# Substitutions in a minibinder against an archaeal Lrp/AsnC regulator

A phenylalanine on a beta strand, among leucine side chains, marked the binding site on the target, an archaeal transcriptional regulator of the Lrp/AsnC family.

Target sequence: MPEAFILFKTQPSHEREVYSALDSHSNVAELHVLYGEYDLLARVTAKDSKELTSYLMQDFRQIEGVRDTQTLIAVDY

Starting minibinder, 77 residues: SAMNVEEFKAALDRLAKSGLSKTEMIARAIVQLAGAREAAETGDPQDERDFEEILRLTNEFFRRQGIGLRIDFVITI

That residue, the target's Phe5, met both the binder's second helix and its single strand. The strand also paired, backbone to backbone, with the target's Thr71 to Val75. Every structure and binding outcome here was computed rather than measured.

1. Aspartate 72, in the binder's strand, was changed to valine. The aspartate had paired with the backbone of the target's Ile73 and rested against Val75. In this variant, the binder's predicted hold on the target was stronger. Valine kept both contacts and added side-chain packing with Ile73, probably because a small, branched, nonpolar residue suits both a strand and these hydrophobic neighbours. The substitution was kept.

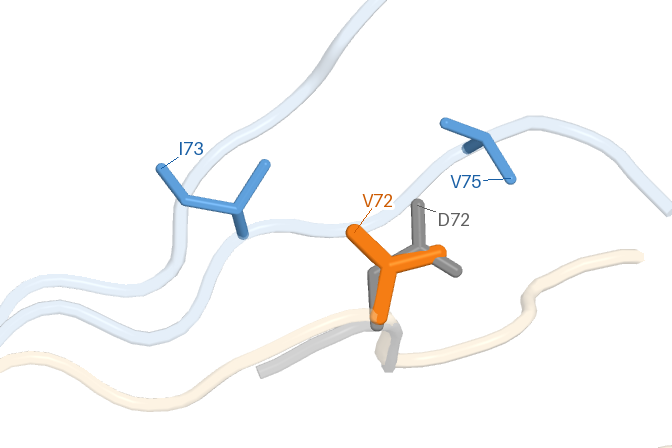
Aspartate 72 (gray) to valine (orange), with the target's Ile73 and Val75 (blue). These views use one predicted model apiece and draw its polar contacts as dashes; some don't hold up in repeat predictions, and the text doesn't count them.

2. Two strand substitutions came together: leucine 69 to lysine and isoleucine 75 to methionine. The leucine had touched the target's Phe5, and the isoleucine had paired with its Thr71 backbone. According to the structural model, the pair increased binding. Lys69 still touched Phe5 and formed salt bridges with the target's Glu3 and Asp76, despite lying near its Arg43. Met75 added packing against the target's Thr71 and Ile73. Either could explain the gain, and both were carried forward.

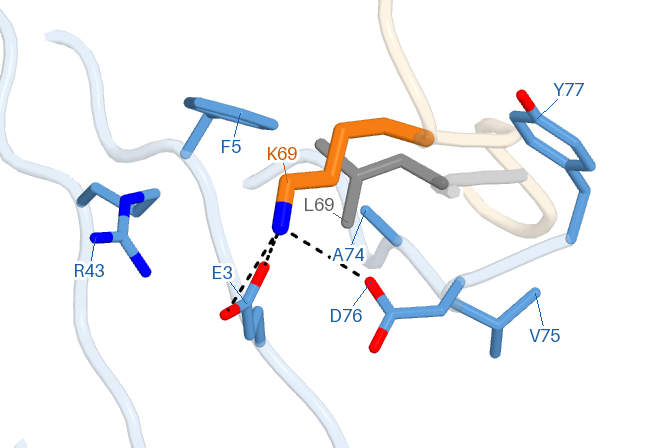
Leucine 69 to lysine, with target residues including Glu3, Phe5, Arg43 and Asp76.

3. Isoleucine 30, in the second helix, was changed to leucine. It had contacted the target's Phe5, Leu7, Leu41 and Leu72. The modelled association was about as strong as in the best design so far. Leucine reached only Phe5 and Leu72, which suggested that this hydrophobic patch tolerated a different shape of the same size. The substitution was set aside.

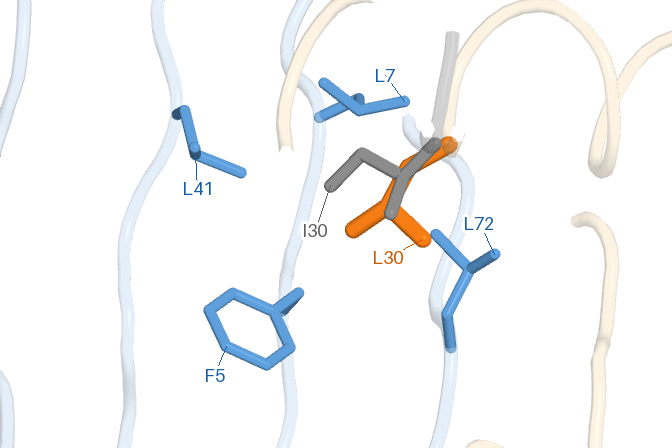
Isoleucine 30 to leucine, with the target's Phe5, Leu7, Leu41 and Leu72.

4. Threonine 76, just beyond the strand and lying against the target's Gln70, was changed to histidine. Against the best design so far, predicted binding was roughly equivalent. Histidine formed a hydrogen bond with the target's Asp68 instead, apparently trading one contact for another of similar worth. Threonine stayed.

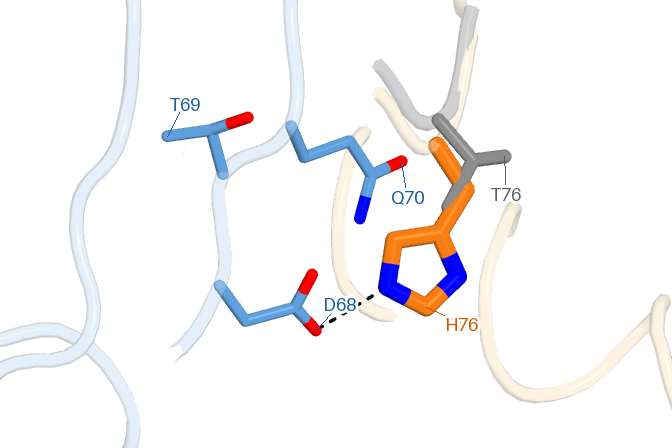
Threonine 76 to histidine, with the target's Asp68, Thr69 and Gln70.

5. This step combined isoleucine 30 to leucine, arginine 37 to histidine and phenylalanine 73 to lysine. Ile30 had occupied the hydrophobic patch, Arg37 in the same helix had no steady partner, and Phe73 had paired and packed with the target's Ile73. The variant was predicted to be a stronger binder. Leu30 behaved as before, His37 grazed the target's Gln70, and Lys73 preserved the phenylalanine's contacts. These contacts did not explain the gain, but all three substitutions were kept.

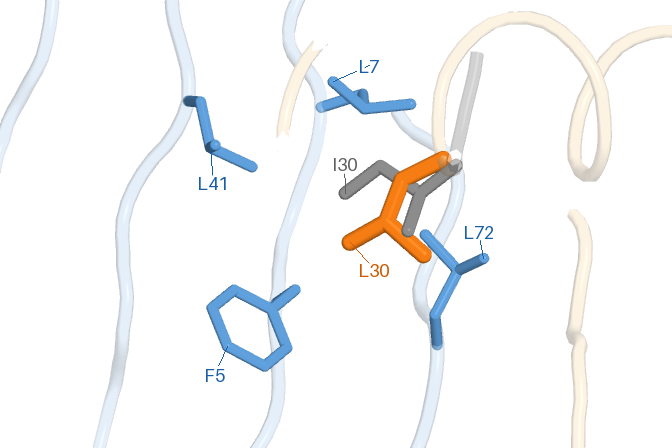
Isoleucine 30 to leucine, beside the target's Phe5, Leu7, Leu41 and Leu72.

6. Histidine 37, in marginal contact with the target's Gln70, was changed to phenylalanine. The binder's computed hold was essentially unchanged. The new ring likewise only brushed Gln70, while the binder's Glu38 gained a hydrogen bond to the target's Tyr38. Neither ring seemed to contribute much direct contact in this setting, and histidine remained.

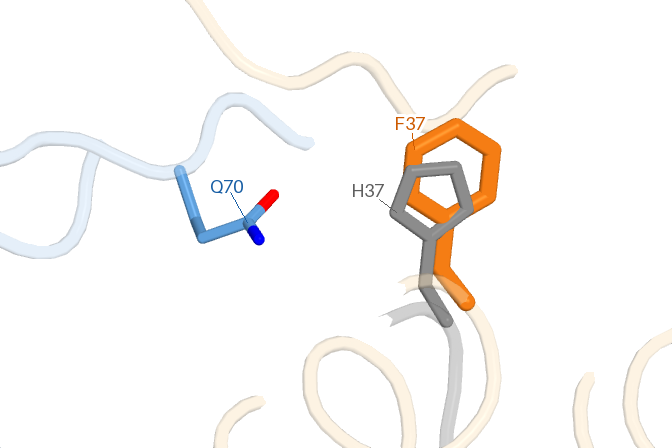
Histidine 37 to phenylalanine, with the target's Gln70.

7. Histidine 37 to phenylalanine was joined by phenylalanine 51 to tyrosine and lysine 69 to leucine. His37 had skimmed the target's Gln70, Phe51 in the third helix had no steady target contact, and Lys69 had engaged the target's Glu3, Phe5 and Asp76. According to the model, the combination decreased binding. Contacts at positions 37 and 51 were unaltered, but Leu69 retained only Phe5. The lost salt bridges were a plausible cause, though not isolated, and the set was dropped.

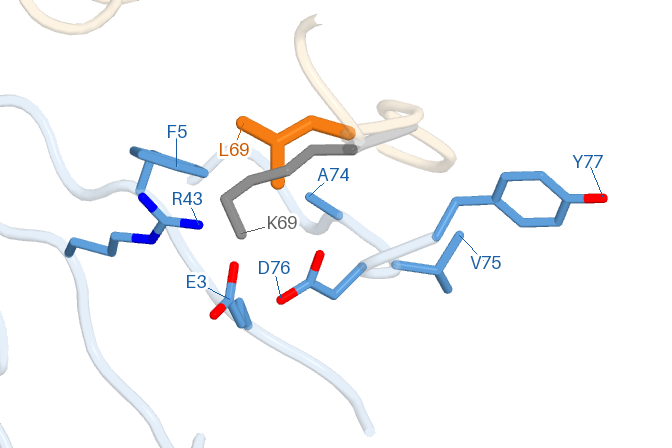
Lysine 69 to leucine, with target residues including Glu3, Phe5 and Asp76.

8. Threonine 58 was changed to serine, glycine 68 to proline and methionine 75 to isoleucine. Thr58, in the third helix, had lacked a steady target partner. Gly68, in a loop, had paired with the target's Tyr77 backbone, and Met75 had lain across its Thr71 and Ile73. The predicted association was weaker than in the best design so far. Backbone pairing survived, but Ile75 lacked methionine's packing, and the binder's Arg63 no longer rested on Tyr77. Those losses, or proline's rigidity, may have mattered. None was kept.

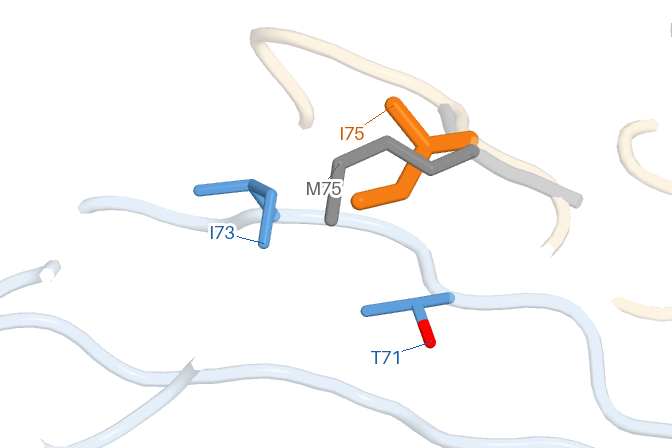
Methionine 75 to isoleucine, with the target's Thr71 and Ile73.

9. Leucine 30 to valine was paired with methionine 75 to isoleucine. The leucine had touched the target's Phe5 and Leu72, and the methionine its Thr71 and Ile73. Compared with the best design so far, computed binding was weaker. The shorter Val30 met Leu41 and Leu72 on the target but missed Phe5, and Ile75 again made only the backbone bond. Reduced reach at either position could have been responsible, and the pair was discarded.

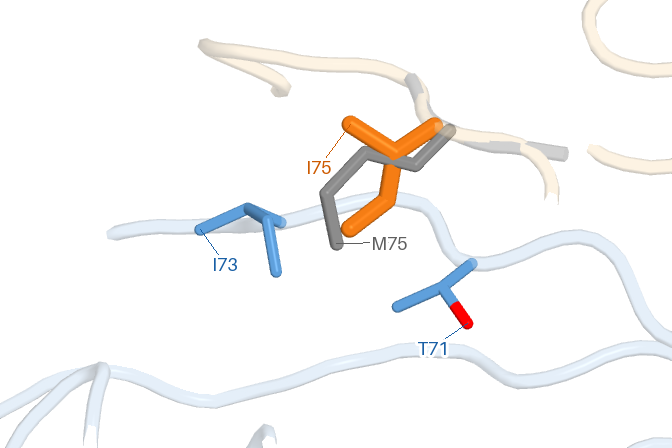
Methionine 75 to isoleucine, beside the target's Thr71 and Ile73.

10. Arginine 70 was changed to tyrosine and isoleucine 77 to phenylalanine. The strand's arginine had leaned on the target's Val75 and Tyr77, while the terminal isoleucine had touched its Leu56 and Met57 and bonded to Thr69. The variant was modelled as an about equally effective binder. Tyr70 reproduced arginine's contacts, and Phe77 kept Met57 while its backbone hydrogen bond moved to the target's Arg61. Both positions appeared tolerant, but neither substitution was adopted.

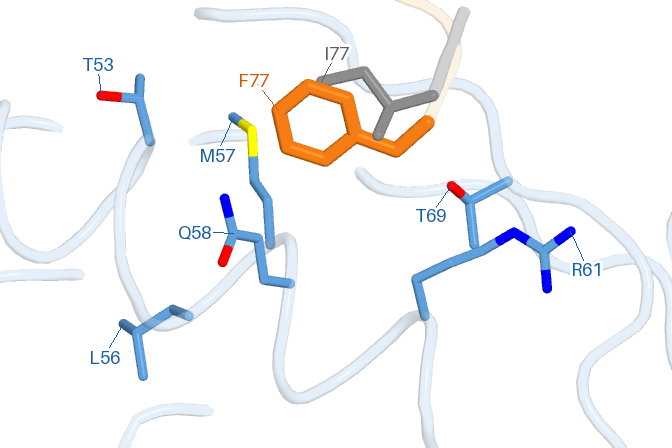
Isoleucine 77 to phenylalanine, with target residues including Leu56, Met57, Arg61 and Thr69.

11. Arginine 70, lying against the target's Val75 and Tyr77, was next changed to lysine. The binder's expected hold stayed about the same. Lysine lost the packing with Val75 but kept the backbone bond to it and the Tyr77 contact, so the backbone probably mattered more here than the exact side chain. Arginine stayed.

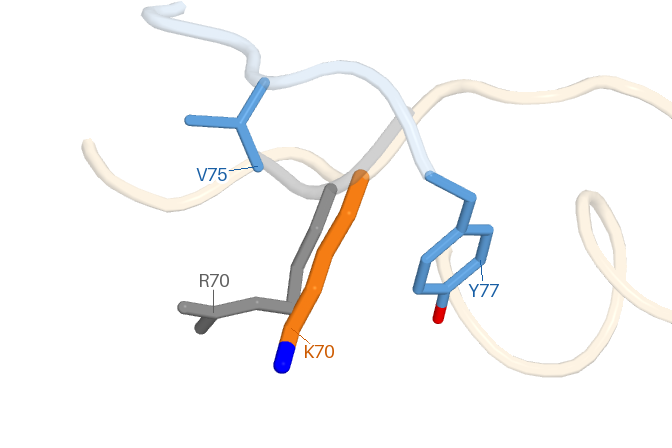
Arginine 70 to lysine, with the target's Val75 and Tyr77.

12. Alanine 27, in the second helix, was changed to isoleucine. It had scarcely reached the target's Leu34 and Leu41. According to the structural model, the substitution increased binding. Isoleucine settled against the target's His32 and Leu41, probably filling space that alanine left open. Along the helix, the binder's His37 and Glu38 gained hydrogen bonds to the target's Gln70 and Tyr38, respectively, although Lys69 in the strand lost its bridge to the target's Asp76. Ile27 was carried forward.

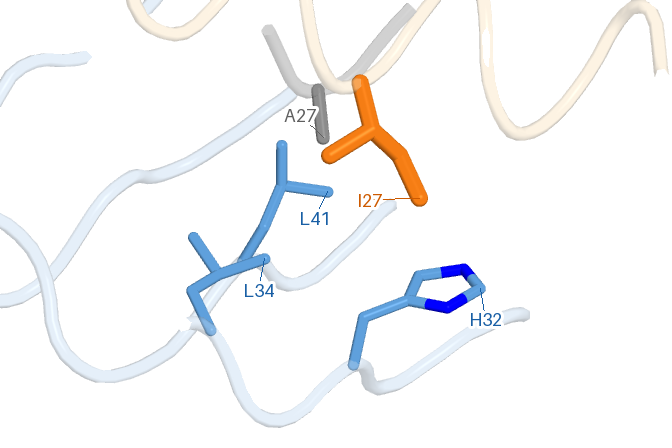
Alanine 27 to isoleucine, with the target's His32, Leu34 and Leu41.

13. Histidine 37, now packed against and hydrogen bonded to the target's Gln70, was changed to lysine. The modelled association was weaker than in the best design so far. Lysine hardly met Gln70, and the binder's Glu41 also lost its hydrogen bond to that residue. A flexible chain seemingly supported this polar cluster less well than the ring, so histidine was retained.

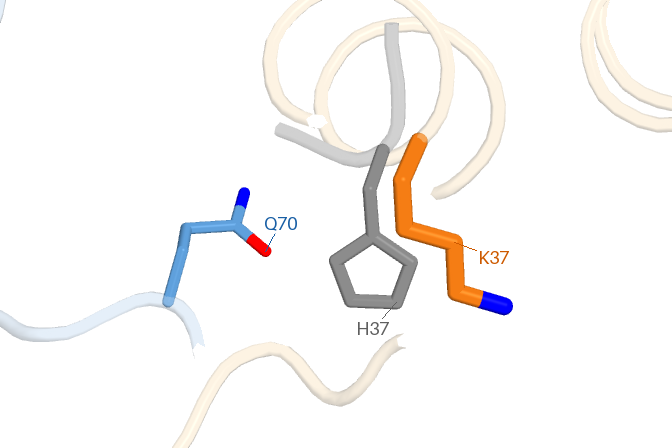
Histidine 37 to lysine, with the target's Gln70.

14. Glutamate 38, in the second helix, was changed to aspartate. It had formed a salt bridge with the target's Lys9 and a hydrogen bond with its Tyr38. Against the best design so far, predicted binding was weaker. Aspartate made neither interaction and sat near the target's negatively charged Glu37. Being one carbon shorter probably left the same charge in a less useful place. Glutamate stayed.

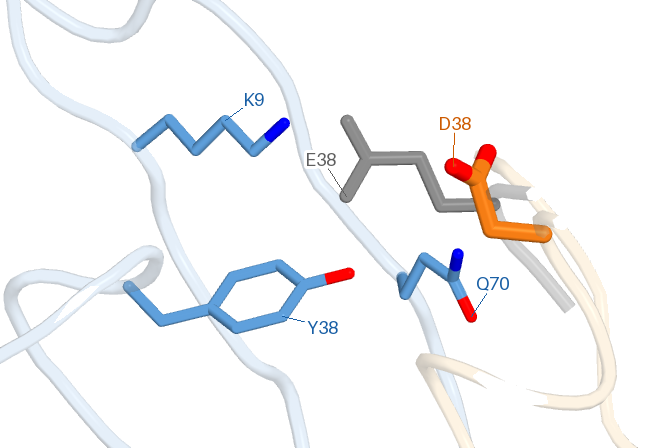
Glutamate 38 to aspartate, with the target's Lys9, Tyr38 and Gln70.

15. Valine 72, resting on the target's Ile73 and Val75, was changed to phenylalanine. The variant was predicted to be a weaker binder. The ring added contact with the target's Ala74, but the binder's His37 and Glu41 lost contacts with the target's Gln70, and its Arg63 lost packing with the target's Tyr77. Local bulk may have disturbed the wider fit, and valine remained.

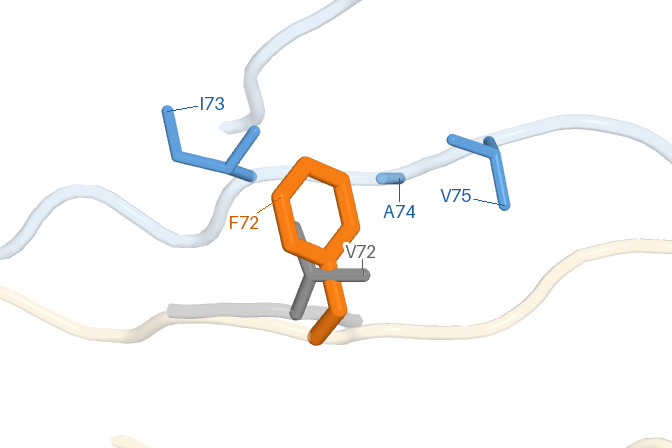
Valine 72 to phenylalanine, with the target's Ile73, Ala74 and Val75.

16. This step combined histidine 37 to phenylalanine, lysine 69 to leucine and valine 72 to lysine. On the target, the histidine had engaged Gln70, the lysine Glu3 and Phe5, and the valine Ile73 and Val75. The binder's computed hold was weaker. Lys72 preserved valine's contacts, but Phe37 lacked the Gln70 hydrogen bond and Leu69 the Glu3 salt bridge. These polar losses offered a likely explanation, without singling out one substitution. None was adopted.

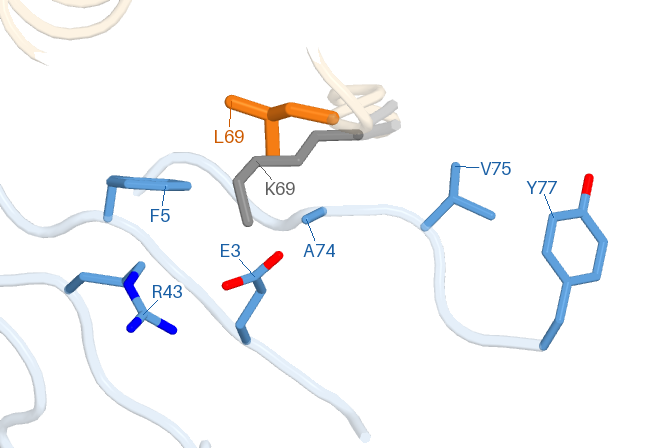
Lysine 69 to leucine, with target residues including Glu3, Phe5 and Arg43.

17. In the second helix, leucine 30 was changed to tryptophan and glycine 35 to glutamate. The leucine had touched the target's Phe5, and the glycine had just brushed its Tyr38. According to the model, the pair greatly decreased binding. Trp30 contacted the target's Phe5, Leu41 and Leu72, but the binder's Ile26 lost Phe5, and Glu35 grazed the target's Glu37 and Tyr38. Crowding, charge repulsion or both may have been at work. The pair was rejected.

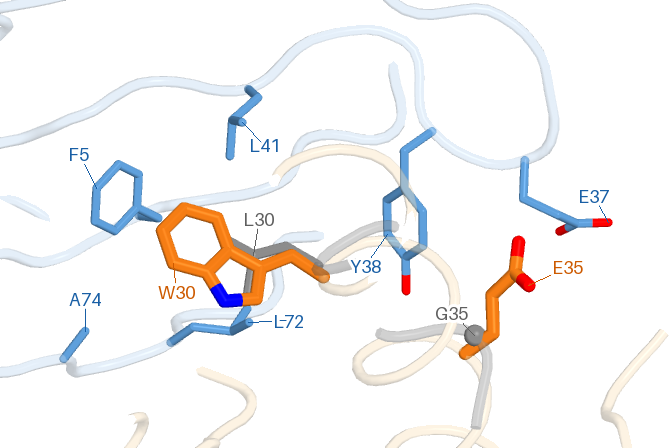
Leucine 30 to tryptophan and glycine 35 to glutamate, with target residues including Phe5, Glu37, Tyr38 and Leu72.

18. Alanine 34 was changed to threonine and glutamate 41 to lysine, also in the second helix. The alanine had nestled among the target's Leu7, Tyr38 and Gln70, and the glutamate had hydrogen bonded to Gln70. The predicted association was far weaker than in the best design so far. Thr34 touched the target's Gln70 and Leu72, while Lys41 scarcely reached Gln70. The binder's His37 and Glu38 also lost their links to the target's Gln70 and Lys9. Added bulk or reversed charge could have unsettled this network, and neither substitution was kept.

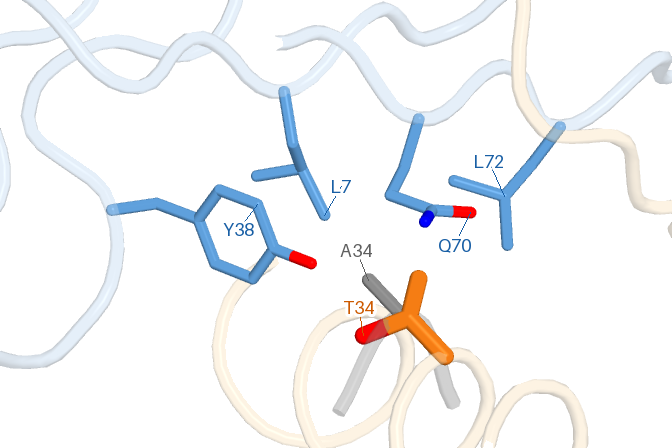
Alanine 34 to threonine, with the target's Leu7, Tyr38, Gln70 and Leu72.

19. Glycine 35 was changed to leucine, lysine 69 to isoleucine and valine 72 to aspartate. On the target, the glycine had skimmed Tyr38, the lysine had engaged Glu3 and Phe5, and the valine had touched Ile73 and Val75. Compared with the best design so far, modelled binding was weaker. Leu35 gained packing with the target's Glu37 and Tyr38, but Ile69 lacked the salt bridge and Asp72 lost its packing with Ile73. Those losses plausibly outweighed the new contacts, and the set was dropped.

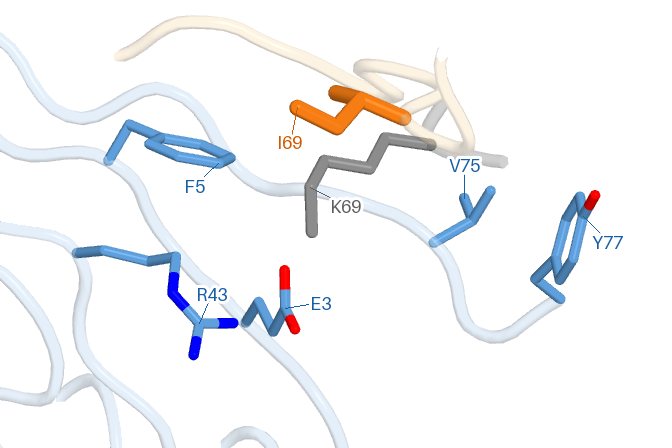
Lysine 69 to isoleucine, with target residues including Glu3, Phe5 and Arg43.

The best design overall was the one from step 12, which differed from the start by Ile27, Leu30, His37, Lys69, Val72, Lys73 and Met75. Its interface was modelled with confidence, and its predicted binding was far better than that of the starting design.

Final sequence: SAMNVEEFKAALDRLAKSGLSKTEMIIRALVQLAGAHEAAETGDPQDERDFEEILRLTNEFFRRQGIGKRIVKVMTI

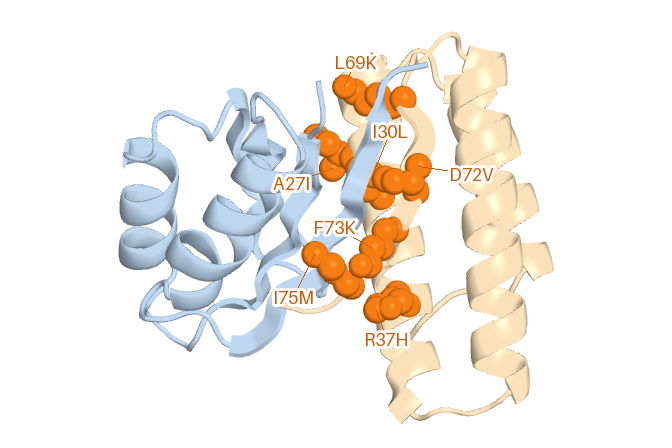
The final complex, with the target pale blue, the binder pale orange and side chains that differ from the start as orange spheres.

For this target, the predictions favored a binder strand paired along the target's Thr71 to Val75. On that strand they favored a compact nonpolar valine at position 72 and, on evidence from combined substitutions, a lysine at 69 reaching the target's Glu3 and a long methionine at 75. Binder positions 70, 76 and 77 tolerated the alternatives tried.

On the binder's second helix, they favored medium-sized hydrophobic residues over the target's Leu41 and Phe5: isoleucine at 27, and leucine or isoleucine at 30. Further along, the preferred arrangement had a small Ala34, His37 and Glu41 bonded to the target's Gln70, and Glu38 long enough to reach the target's Lys9 and Tyr38.

The predictions disfavored lysine at binder position 37, aspartate at 38, and aspartate or phenylalanine at 72. The largest predicted losses came from Trp30 with Glu35 and from Thr34 with Lys41, both of which added bulk and altered charge where the helix met the target.